Designing a minibinder against an Hpt domain

A lone histidine sits on a helix at one edge of this binding site, which runs across leucines, a methionine and a valine to a cluster of acidic side chains. The target is an Hpt domain-containing protein from Paucidesulfovibrio, and the binder is a 67-residue helical miniprotein. Every structure and outcome here is a computer prediction, and nothing comes from an assay.

Target sequence: MGQRVDFDPDALMQNLEYDRELLCELLQAYVEDAPIRLAALTSSVENDEPGGVVTAAHSLKGMSSVIRVNGLEQQALELEMAGRDGDMDKIRTLFSTFQHDLERVLVQAREYLATN

Starting binder: SEEELQALIEEFRFPFNALKALVKGENENGLGPDRRKILMETVDFVKGDMTPEQFKAFMARVLKEAQ

Modelled complex:
């Protein structure tokens, strides 16, 4: 399953009816908050706290949906469900991919902001 | 209380800032259907995670800051 998760500014721009100022405001909000939520998720995974995984993954799912990153939204949903099941082994497996993909999306969002 | 509202805003920082931007766009130019859909989805997301009293205070602050 080699689906790559990327931030697609053209897809988000279409959904924002080509309002670049709004796009940049949403991306700025995302790059400020997503690292905080990822840190909370990371801590919950490291401390074997499935309730914390549910909370952080739920937030990241909503954030991913707003910036139209379907891949992260789906991964966050899977993490949320695994957290509700208390399945820490599944959580650790899902978390590794999610962390890498989220960090890539953050780089891409920051690069977009730096050039716009 | 103001302290409770600030804690709520910090817990929901991204949707708070996203909603300010979207509501400002609605106030200034009106949103087309795609932007309004994002607005409503974000509203529904926070509403589902709050009490009615929290939601009312949260949205009142969004509206005030979007002006």
């Amino acid at each position: 399953m080699g689906q790559r998760v990327d931030f697609d500014p053209d897809a988000l721009m279409q959904n924002l009816e080509y309002d670049r100022e709004l796009l940049c405001e949403l991306l700025q909000a995302y790059v400020e908050d997503a690292p905080i939520r990822l840190a909370a998720l990371t801590s919950s995974v490291e401390n074997d706290e499935p309730g914390g995984v549910v909370t952080a993954a739920h937030s990241l799912k909503g954030m991913s949906s707003v910036i139209r990153v379907n891949g992260l939204e789906q991964q966050a949903l899977e993490l949320e469900m695994a957290g509700r099941d208390g399945d820490m082994d599944k959580i650790r497996t899902l978390f590794s991919t999610f962390q890498h993909d989220l960090e890539r999306v953050l780089v891409q969002a920051r690069e977009y902001l730096a050039t716009n | 209380s103001e302290e409770e509202l600030q804690a709520l805003i910090e817990e929901f920082r991204f949707p708070f800032n996203a909603l300010k931007a979207l509501v400002k766009g609605e106030n200034e130019n009106g949103l087309g259907p795609d932007r309004r859909k994002i607005l409503m989805e974000t509203v529904d997301f926070v509403k589902g995670d709050m009490t009615p009293e929290q939601f009312k205070a949260f949205m009142a602050r969004v509206l005030k800051e979007a002006q």

Edits are always to the binder. Each mutant is made from the current lead, the best design up to that point, and compared with it.

1. Q: Binder G32, in a loop, makes a backbone hydrogen bond to target E17, and binder D49, on helix 3, hydrogen-bonds to the histidine, target H58. What is the expected outcome of G32I with D49Q?

A: Probably greatly diminished binding. The mutant has no reliable pose. Isoleucine may strain the loop and glutamine removes a charge beside H58, but the two effects can't be separated.

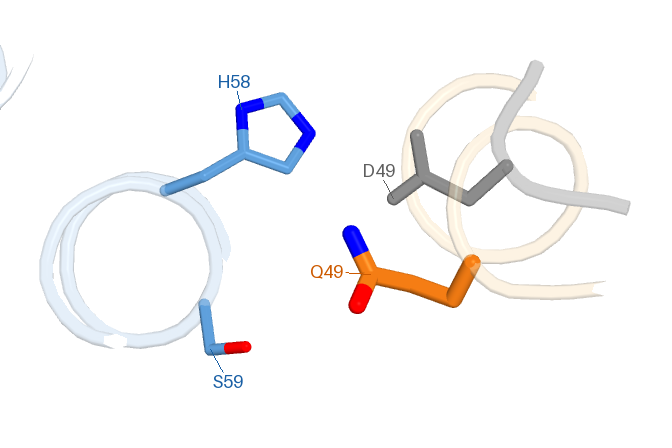
D49Q beside target H58 and S59, with the old side chain in gray, the new one in orange and target residues in blue. These views use one predicted model apiece and draw its polar contacts as dashes; a bond that most other predictions lack is treated as absent in the text.

2. Q: On binder helix 2, P15 has no steady contact and L22 rests against the target's own L22. Which way does predicted affinity move with P15E and L22F?

A: Upward, and both edits enter the current lead. F22 reaches target L16, L22 and L26, E15 grazes target S59, G62 and M63, and binder I38 picks up target V66. Fuller coverage of the leucine patch is a plausible reason, though neither edit is tested alone.

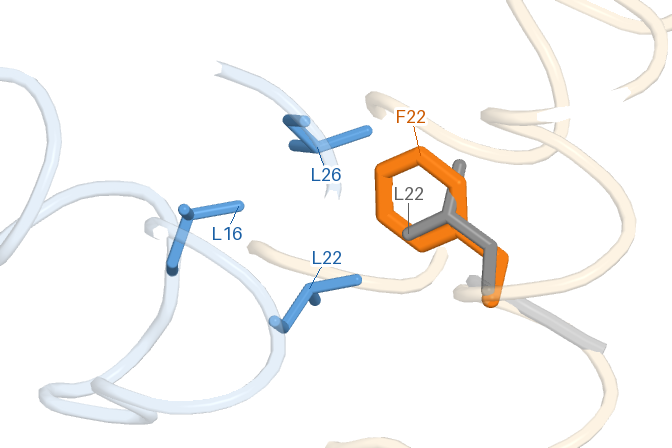
L22F among target L16, L22 and L26.

3. Q: Binder F14, on helix 2, nestles against target A29, Y30, D33, M63 and V66, while binder K24 only brushes target E25. In which direction do F14A and K24Y shift affinity?

A: Downward; affinity likely drops sharply. No convincing complex emerges. Alanine would leave a largely nonpolar pocket empty, although K24Y may share the blame.

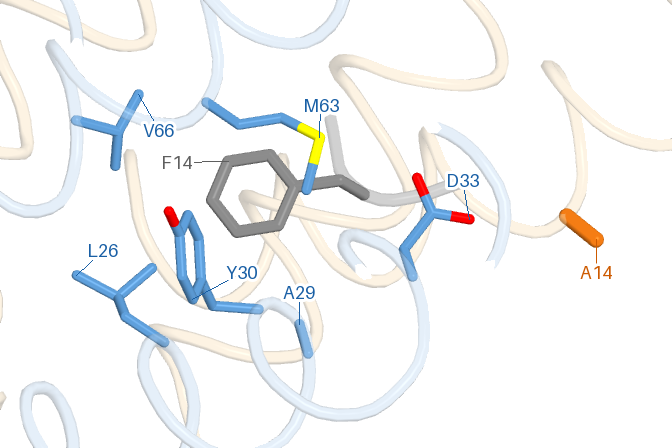
F14A laid onto the lead's pose, near target A29, Y30, M63 and V66.

4. Q: Binder F14 fills that pocket, and its neighbor E15 lightly touches target S59, G62 and M63. What should we expect from F14I with E15I?

A: Probably much weaker binding, with no dependable placement on the target. Branched isoleucine may be a poor stand-in for a flat ring, but the second edit clouds that reading.

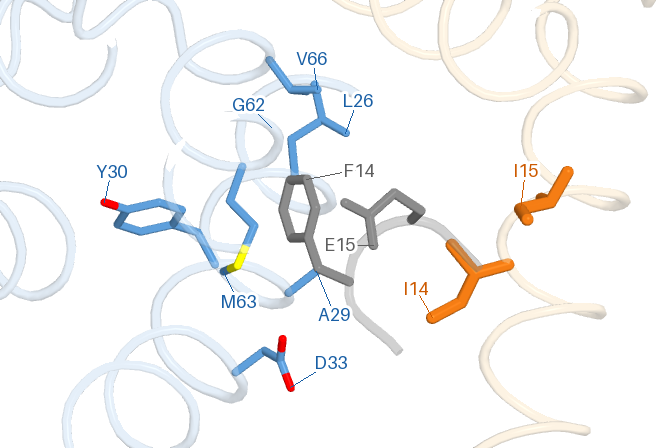
F14I and E15I laid onto the lead's pose, near target Y30, G62, M63 and V66.

5. Q: Binder D49 lies against target H58 and hydrogen-bonds to it. Where does D49N alone take predicted affinity?

A: Far downward, and the pose becomes uncertain. Asparagine has nearly the same shape as aspartate, which suggests that the negative charge matters beside this histidine.

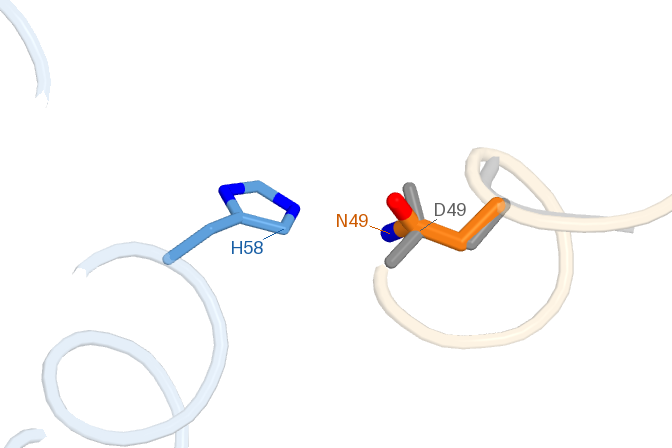
D49N next to target H58.

6. Q: Binder A21, on helix 2, sits against target E25. Which shift in affinity would you predict for A21E?

A: Downward; affinity likely falls steeply. The mutant finds no trustworthy pose. A larger, negative side chain facing a glutamate could bring both crowding and repulsion.

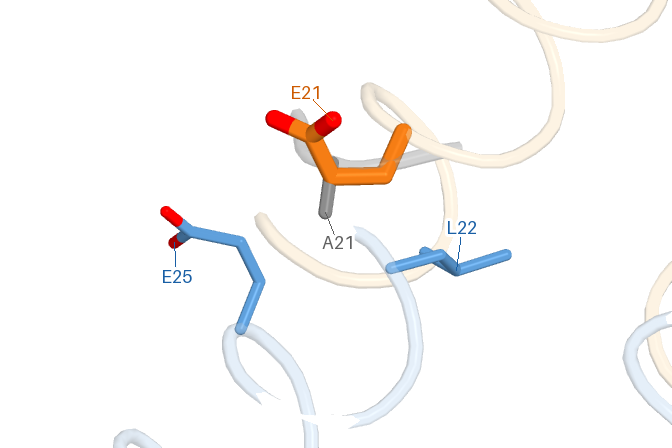
A21E near target L22 and E25.

7. Q: Back to binder D49, the hydrogen-bond partner of target H58. What is the expected outcome of D49S?

A: Probably diminished binding. Serine keeps a hydrogen bond to H58 but no longer nestles against it, and binder A21 and I38 lose touch with target E25 and V66, respectively. Lost charge again fits, though it doesn't explain why serine fares less badly than asparagine.

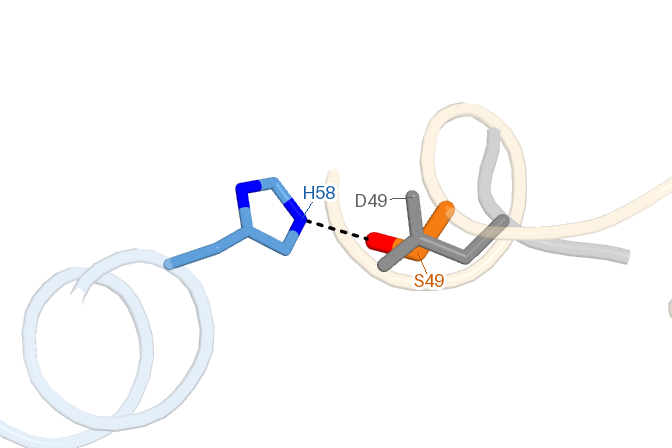
D49S next to target H58.

8. Q: Binder E41, on helix 3, forms a salt bridge with target R68. Which direction does modelled affinity move with E41D?

A: Downward. The salt bridge survives, so the contacts don't explain the loss. Aspartate's shorter reach, or its poorer fit in helices, may be responsible.

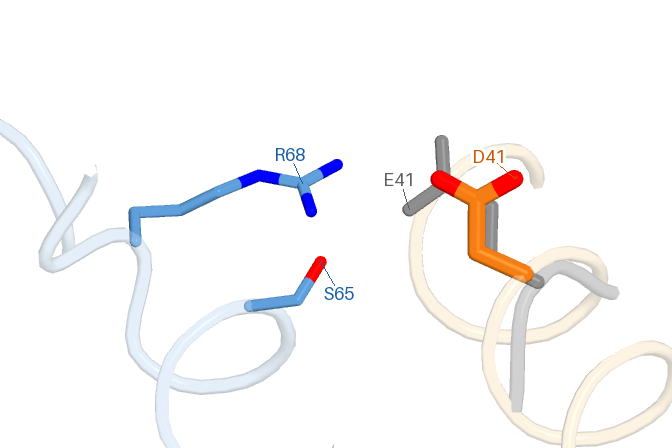
E41D near target S65 and R68.

9. Q: The ring of binder F14 lies among target A29, Y30, D33, M63 and V66. How is F14Y predicted to shift affinity?

A: Downward; affinity likely plunges, and no clear binding mode remains. Only a hydroxyl is added, so the pocket seems to lack either the room or a polar partner for it.

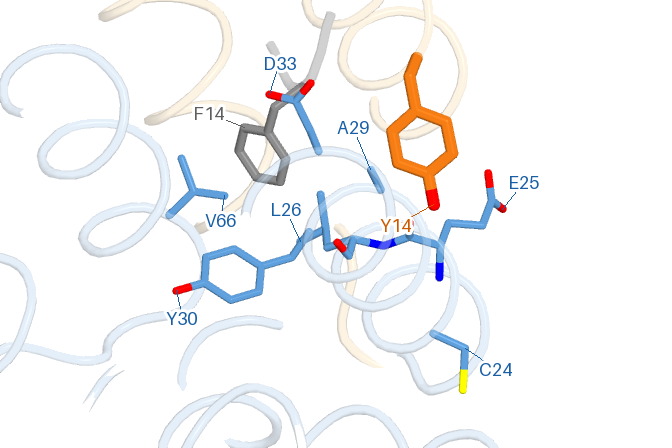
F14Y laid onto the lead's pose, near target L26, A29, Y30, D33 and V66.

10. Q: Binder F45, on helix 3, leans on target H58 and G62. What binding outcome do we expect from F45T?

A: Probably a large loss. T45 makes no lasting contact with the target. Glycine leaves an open stretch of target helix that a broad ring can cover, and threonine is presumably too short to reach it.

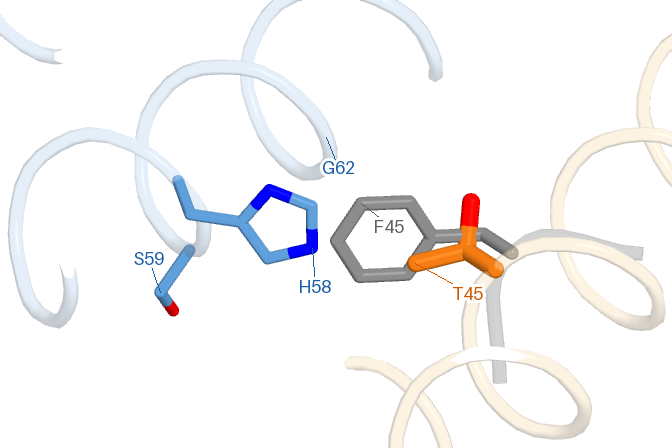
F45T opposite target H58, S59 and G62.

11. Q: Binder F22 covers target L16, L22 and L26, and binder E41 pairs with target R68. Which way does predicted affinity go with F22M and E41T?

A: Steeply downward, with no credible pose. Methionine gives up the rigid ring and threonine cannot form the salt bridge, so either or both could be the cause.

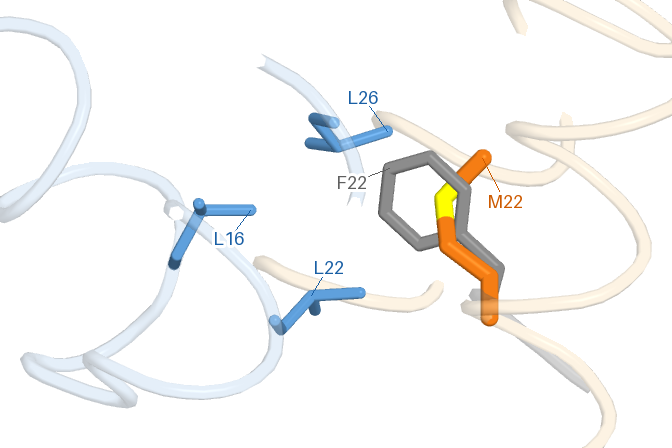
F22M among target L16, L22 and L26.

12. Q: Binder F22 sits on that same leucine patch. In which direction does F22H alone shift affinity?

A: Downward; affinity likely drops a long way. The mutant can't be placed with confidence. Histidine keeps a ring but makes it polar, and leucine side chains offer no hydrogen bonds to repay its burial.

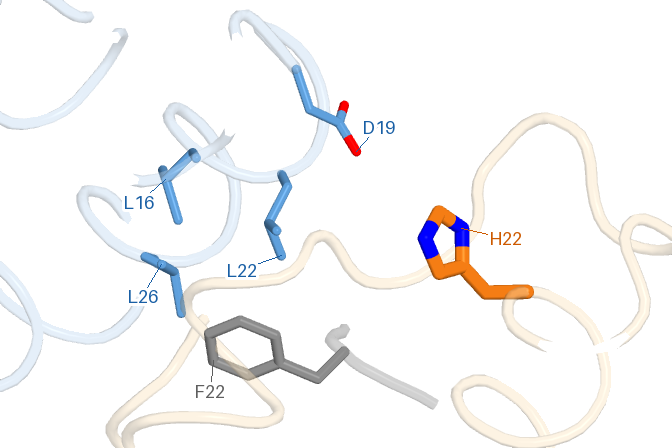
F22H laid onto the lead's pose, near target L16, D19, L22 and L26.

13. Q: Binder E11, on helix 1, has a hydrogen bond involving the backbone with target R37. Binder R35, on helix 3, lies along target L16, E17 and L22 and forms salt bridges with target E17 and D19. What is the expected outcome of E11Q with R35Y?

A: Probably far weaker binding, without a settled pose. Tyrosine cannot replace arginine's charge beside the acidic loop, a plausible cause, but E11Q may also contribute.

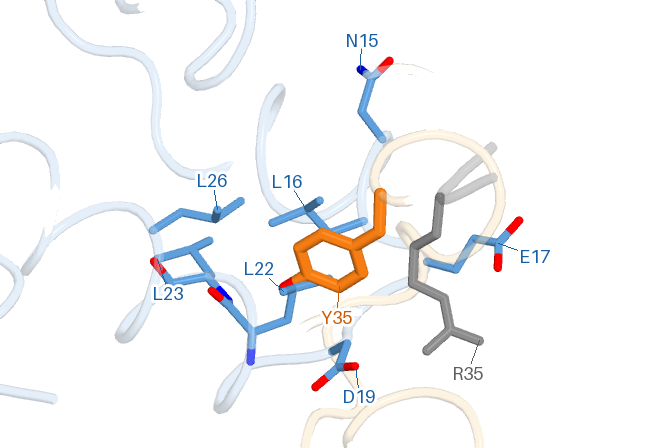
R35Y laid onto the lead's pose, near target L16, E17, D19 and L22.

14. Q: Binder L63, on helix 4, has no regular contact with the target. Which direction does predicted affinity move with L63E?

A: Upward, and the edit joins the current lead. E63 stays clear of the target too, so the contacts offer no explanation. An effect on the binder's own fold or overall charge is possible.

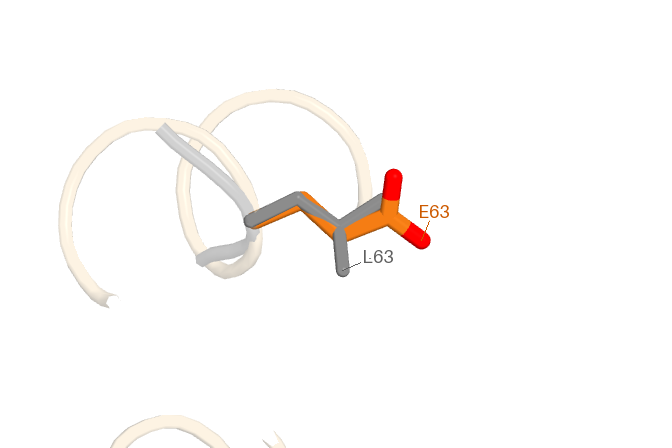
L63E, with no target residue close enough to be drawn.

15. Q: Binder A21 still rests against target E25. What shift in affinity would you predict for A21D?

A: Downward; affinity likely falls sharply, and the pose is again unreliable. Both acids now fare badly here, consistent with repulsion from E25, though limited space would fit as well.

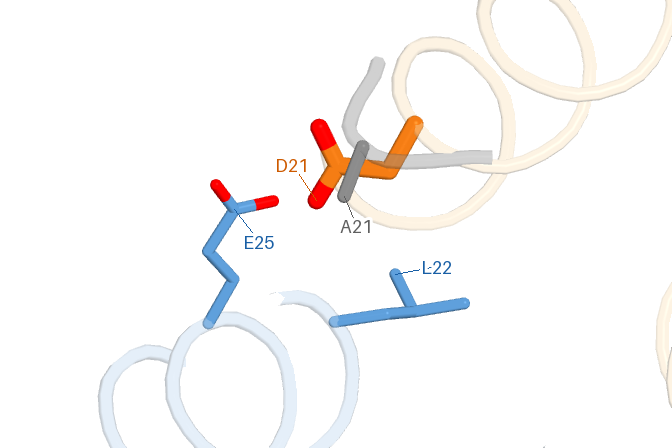
A21D near target L22 and E25.

16. Q: Binder R35 pairs with target E17 and D19 while lying across target L16 and L22. What is the expected outcome of R35H?

A: Probably greatly diminished binding. H35 touches target L12, D19 and L22, hydrogen-bonding to D19 and the L12 backbone. The salt bridges vanish, however, and binder G32 and D34 let go of target E17. The new bonds apparently can't make up for that lost hold on the loop.

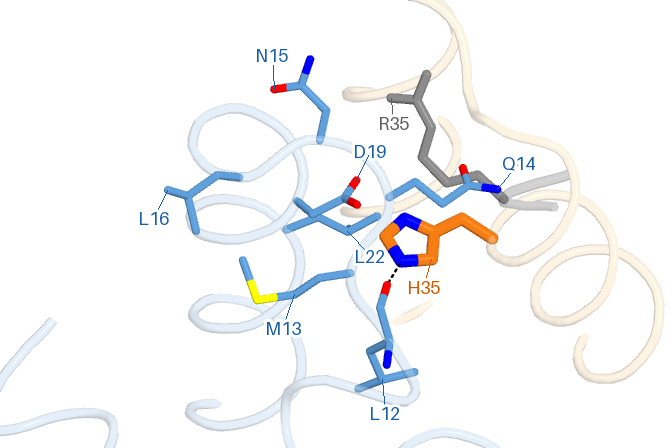
R35H near target L12, L16, D19 and L22.

17. Q: Binder F14 occupies the pocket by target Y30, M63 and V66. Where does F14L send modelled affinity?

A: Far downward, with no reliable fit. Leucine is also hydrophobic, so greasiness alone seems insufficient. Together with the tyrosine result, this suggests a pocket closely matched to phenylalanine's shape.

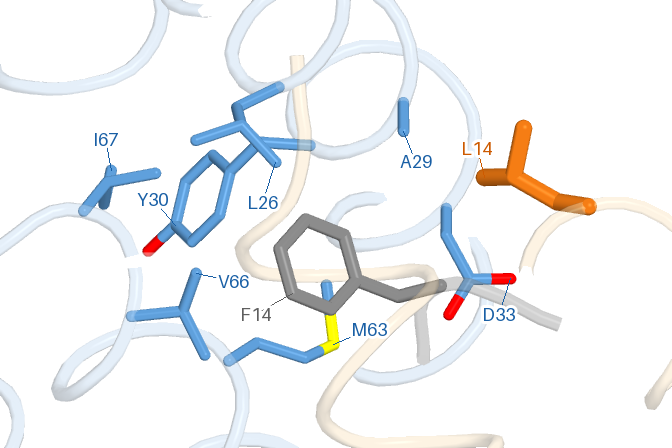
F14L laid onto the lead's pose, near target A29, Y30, M63 and V66.

18. Q: Binder R35 offers its charged tip to target E17 and D19 and also lies against target L16 and L22. How does R35L shift affinity?

A: Downward; affinity likely drops, though less than with histidine. L35 still contacts target L16, E17 and L22 and makes a backbone hydrogen bond to E17, but the salt bridges go and binder F22 loses target L16. Leucine seems to mimic arginine's nonpolar stem while missing its charge.

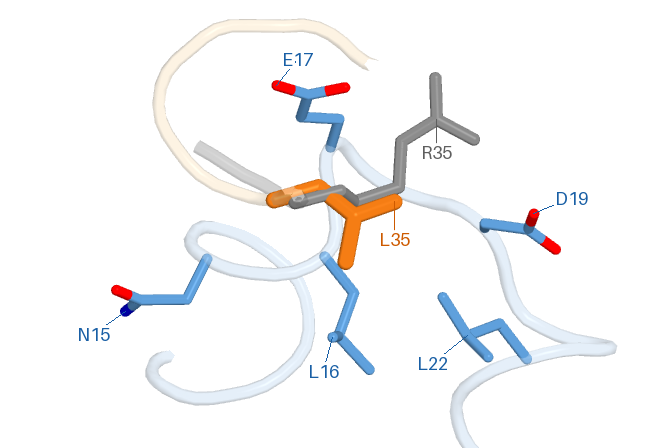
R35L near target L16, E17, D19 and L22.

19. Q: Binder G25, on helix 2, makes no consistent contact with the target. What is the expected outcome of G25R?

A: Probably improved binding, and the edit is kept. R25 forms salt bridges with target D19, E21 and E25 and lies against target L22, while binder R35 gains a backbone hydrogen bond to target E17. A long, positive side chain likely suits this acidic rim, and replacing glycine may also steady the helix.

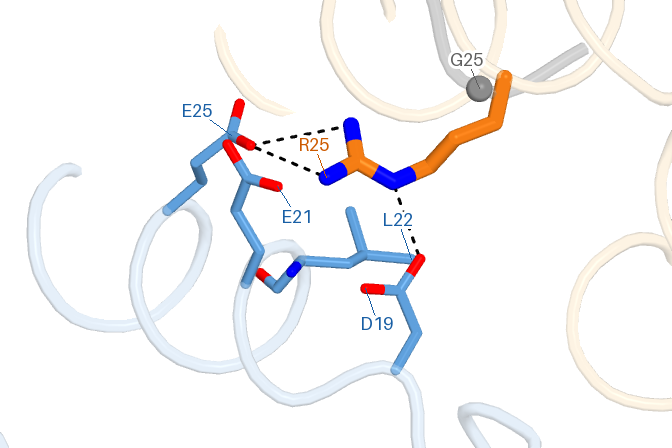
G25R among target D19, E21, L22 and E25.

The best design overall carries P15E, L22F, L63E and G25R. It is predicted to bind far better than the starting design, with a confidently modelled interface.

Final binder: SEEELQALIEEFRFEFNALKAFVKRENENGLGPDRRKILMETVDFVKGDMTPEQFKAFMARVEKEAQ

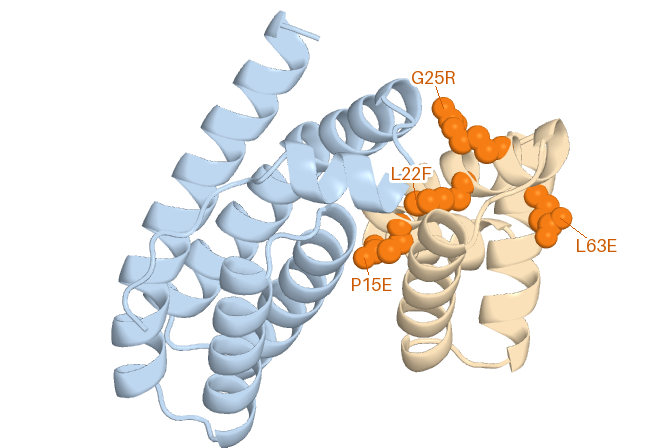
The final complex, with the target in pale blue, the binder in pale orange and the side chains changed from the start as orange spheres.

So what does this target want? The predictions favor phenylalanine at three binder positions: 14, in the pocket by target Y30, M63 and V66; 22, on the patch of target L16, L22 and L26; and 45, over target H58 and G62. Position 14 looks especially exacting, since even leucine and tyrosine fare badly. Avoid a polar ring at 22 or a short side chain at 45.

Around these rings, the predictions favor complementary charge. Arginines at binder 25 and 35 meet the target's acidic E17, D19, E21 and E25, glutamate at binder 41 reaches target R68, and aspartate at binder 49 pairs with target H58. Alanine at binder 21 does better than either acid opposite target E25. Be wary of cautious-looking swaps such as E41D and D49N, since both weaken predicted binding. Glutamate at binder 63 is favored too, for reasons the interface doesn't reveal.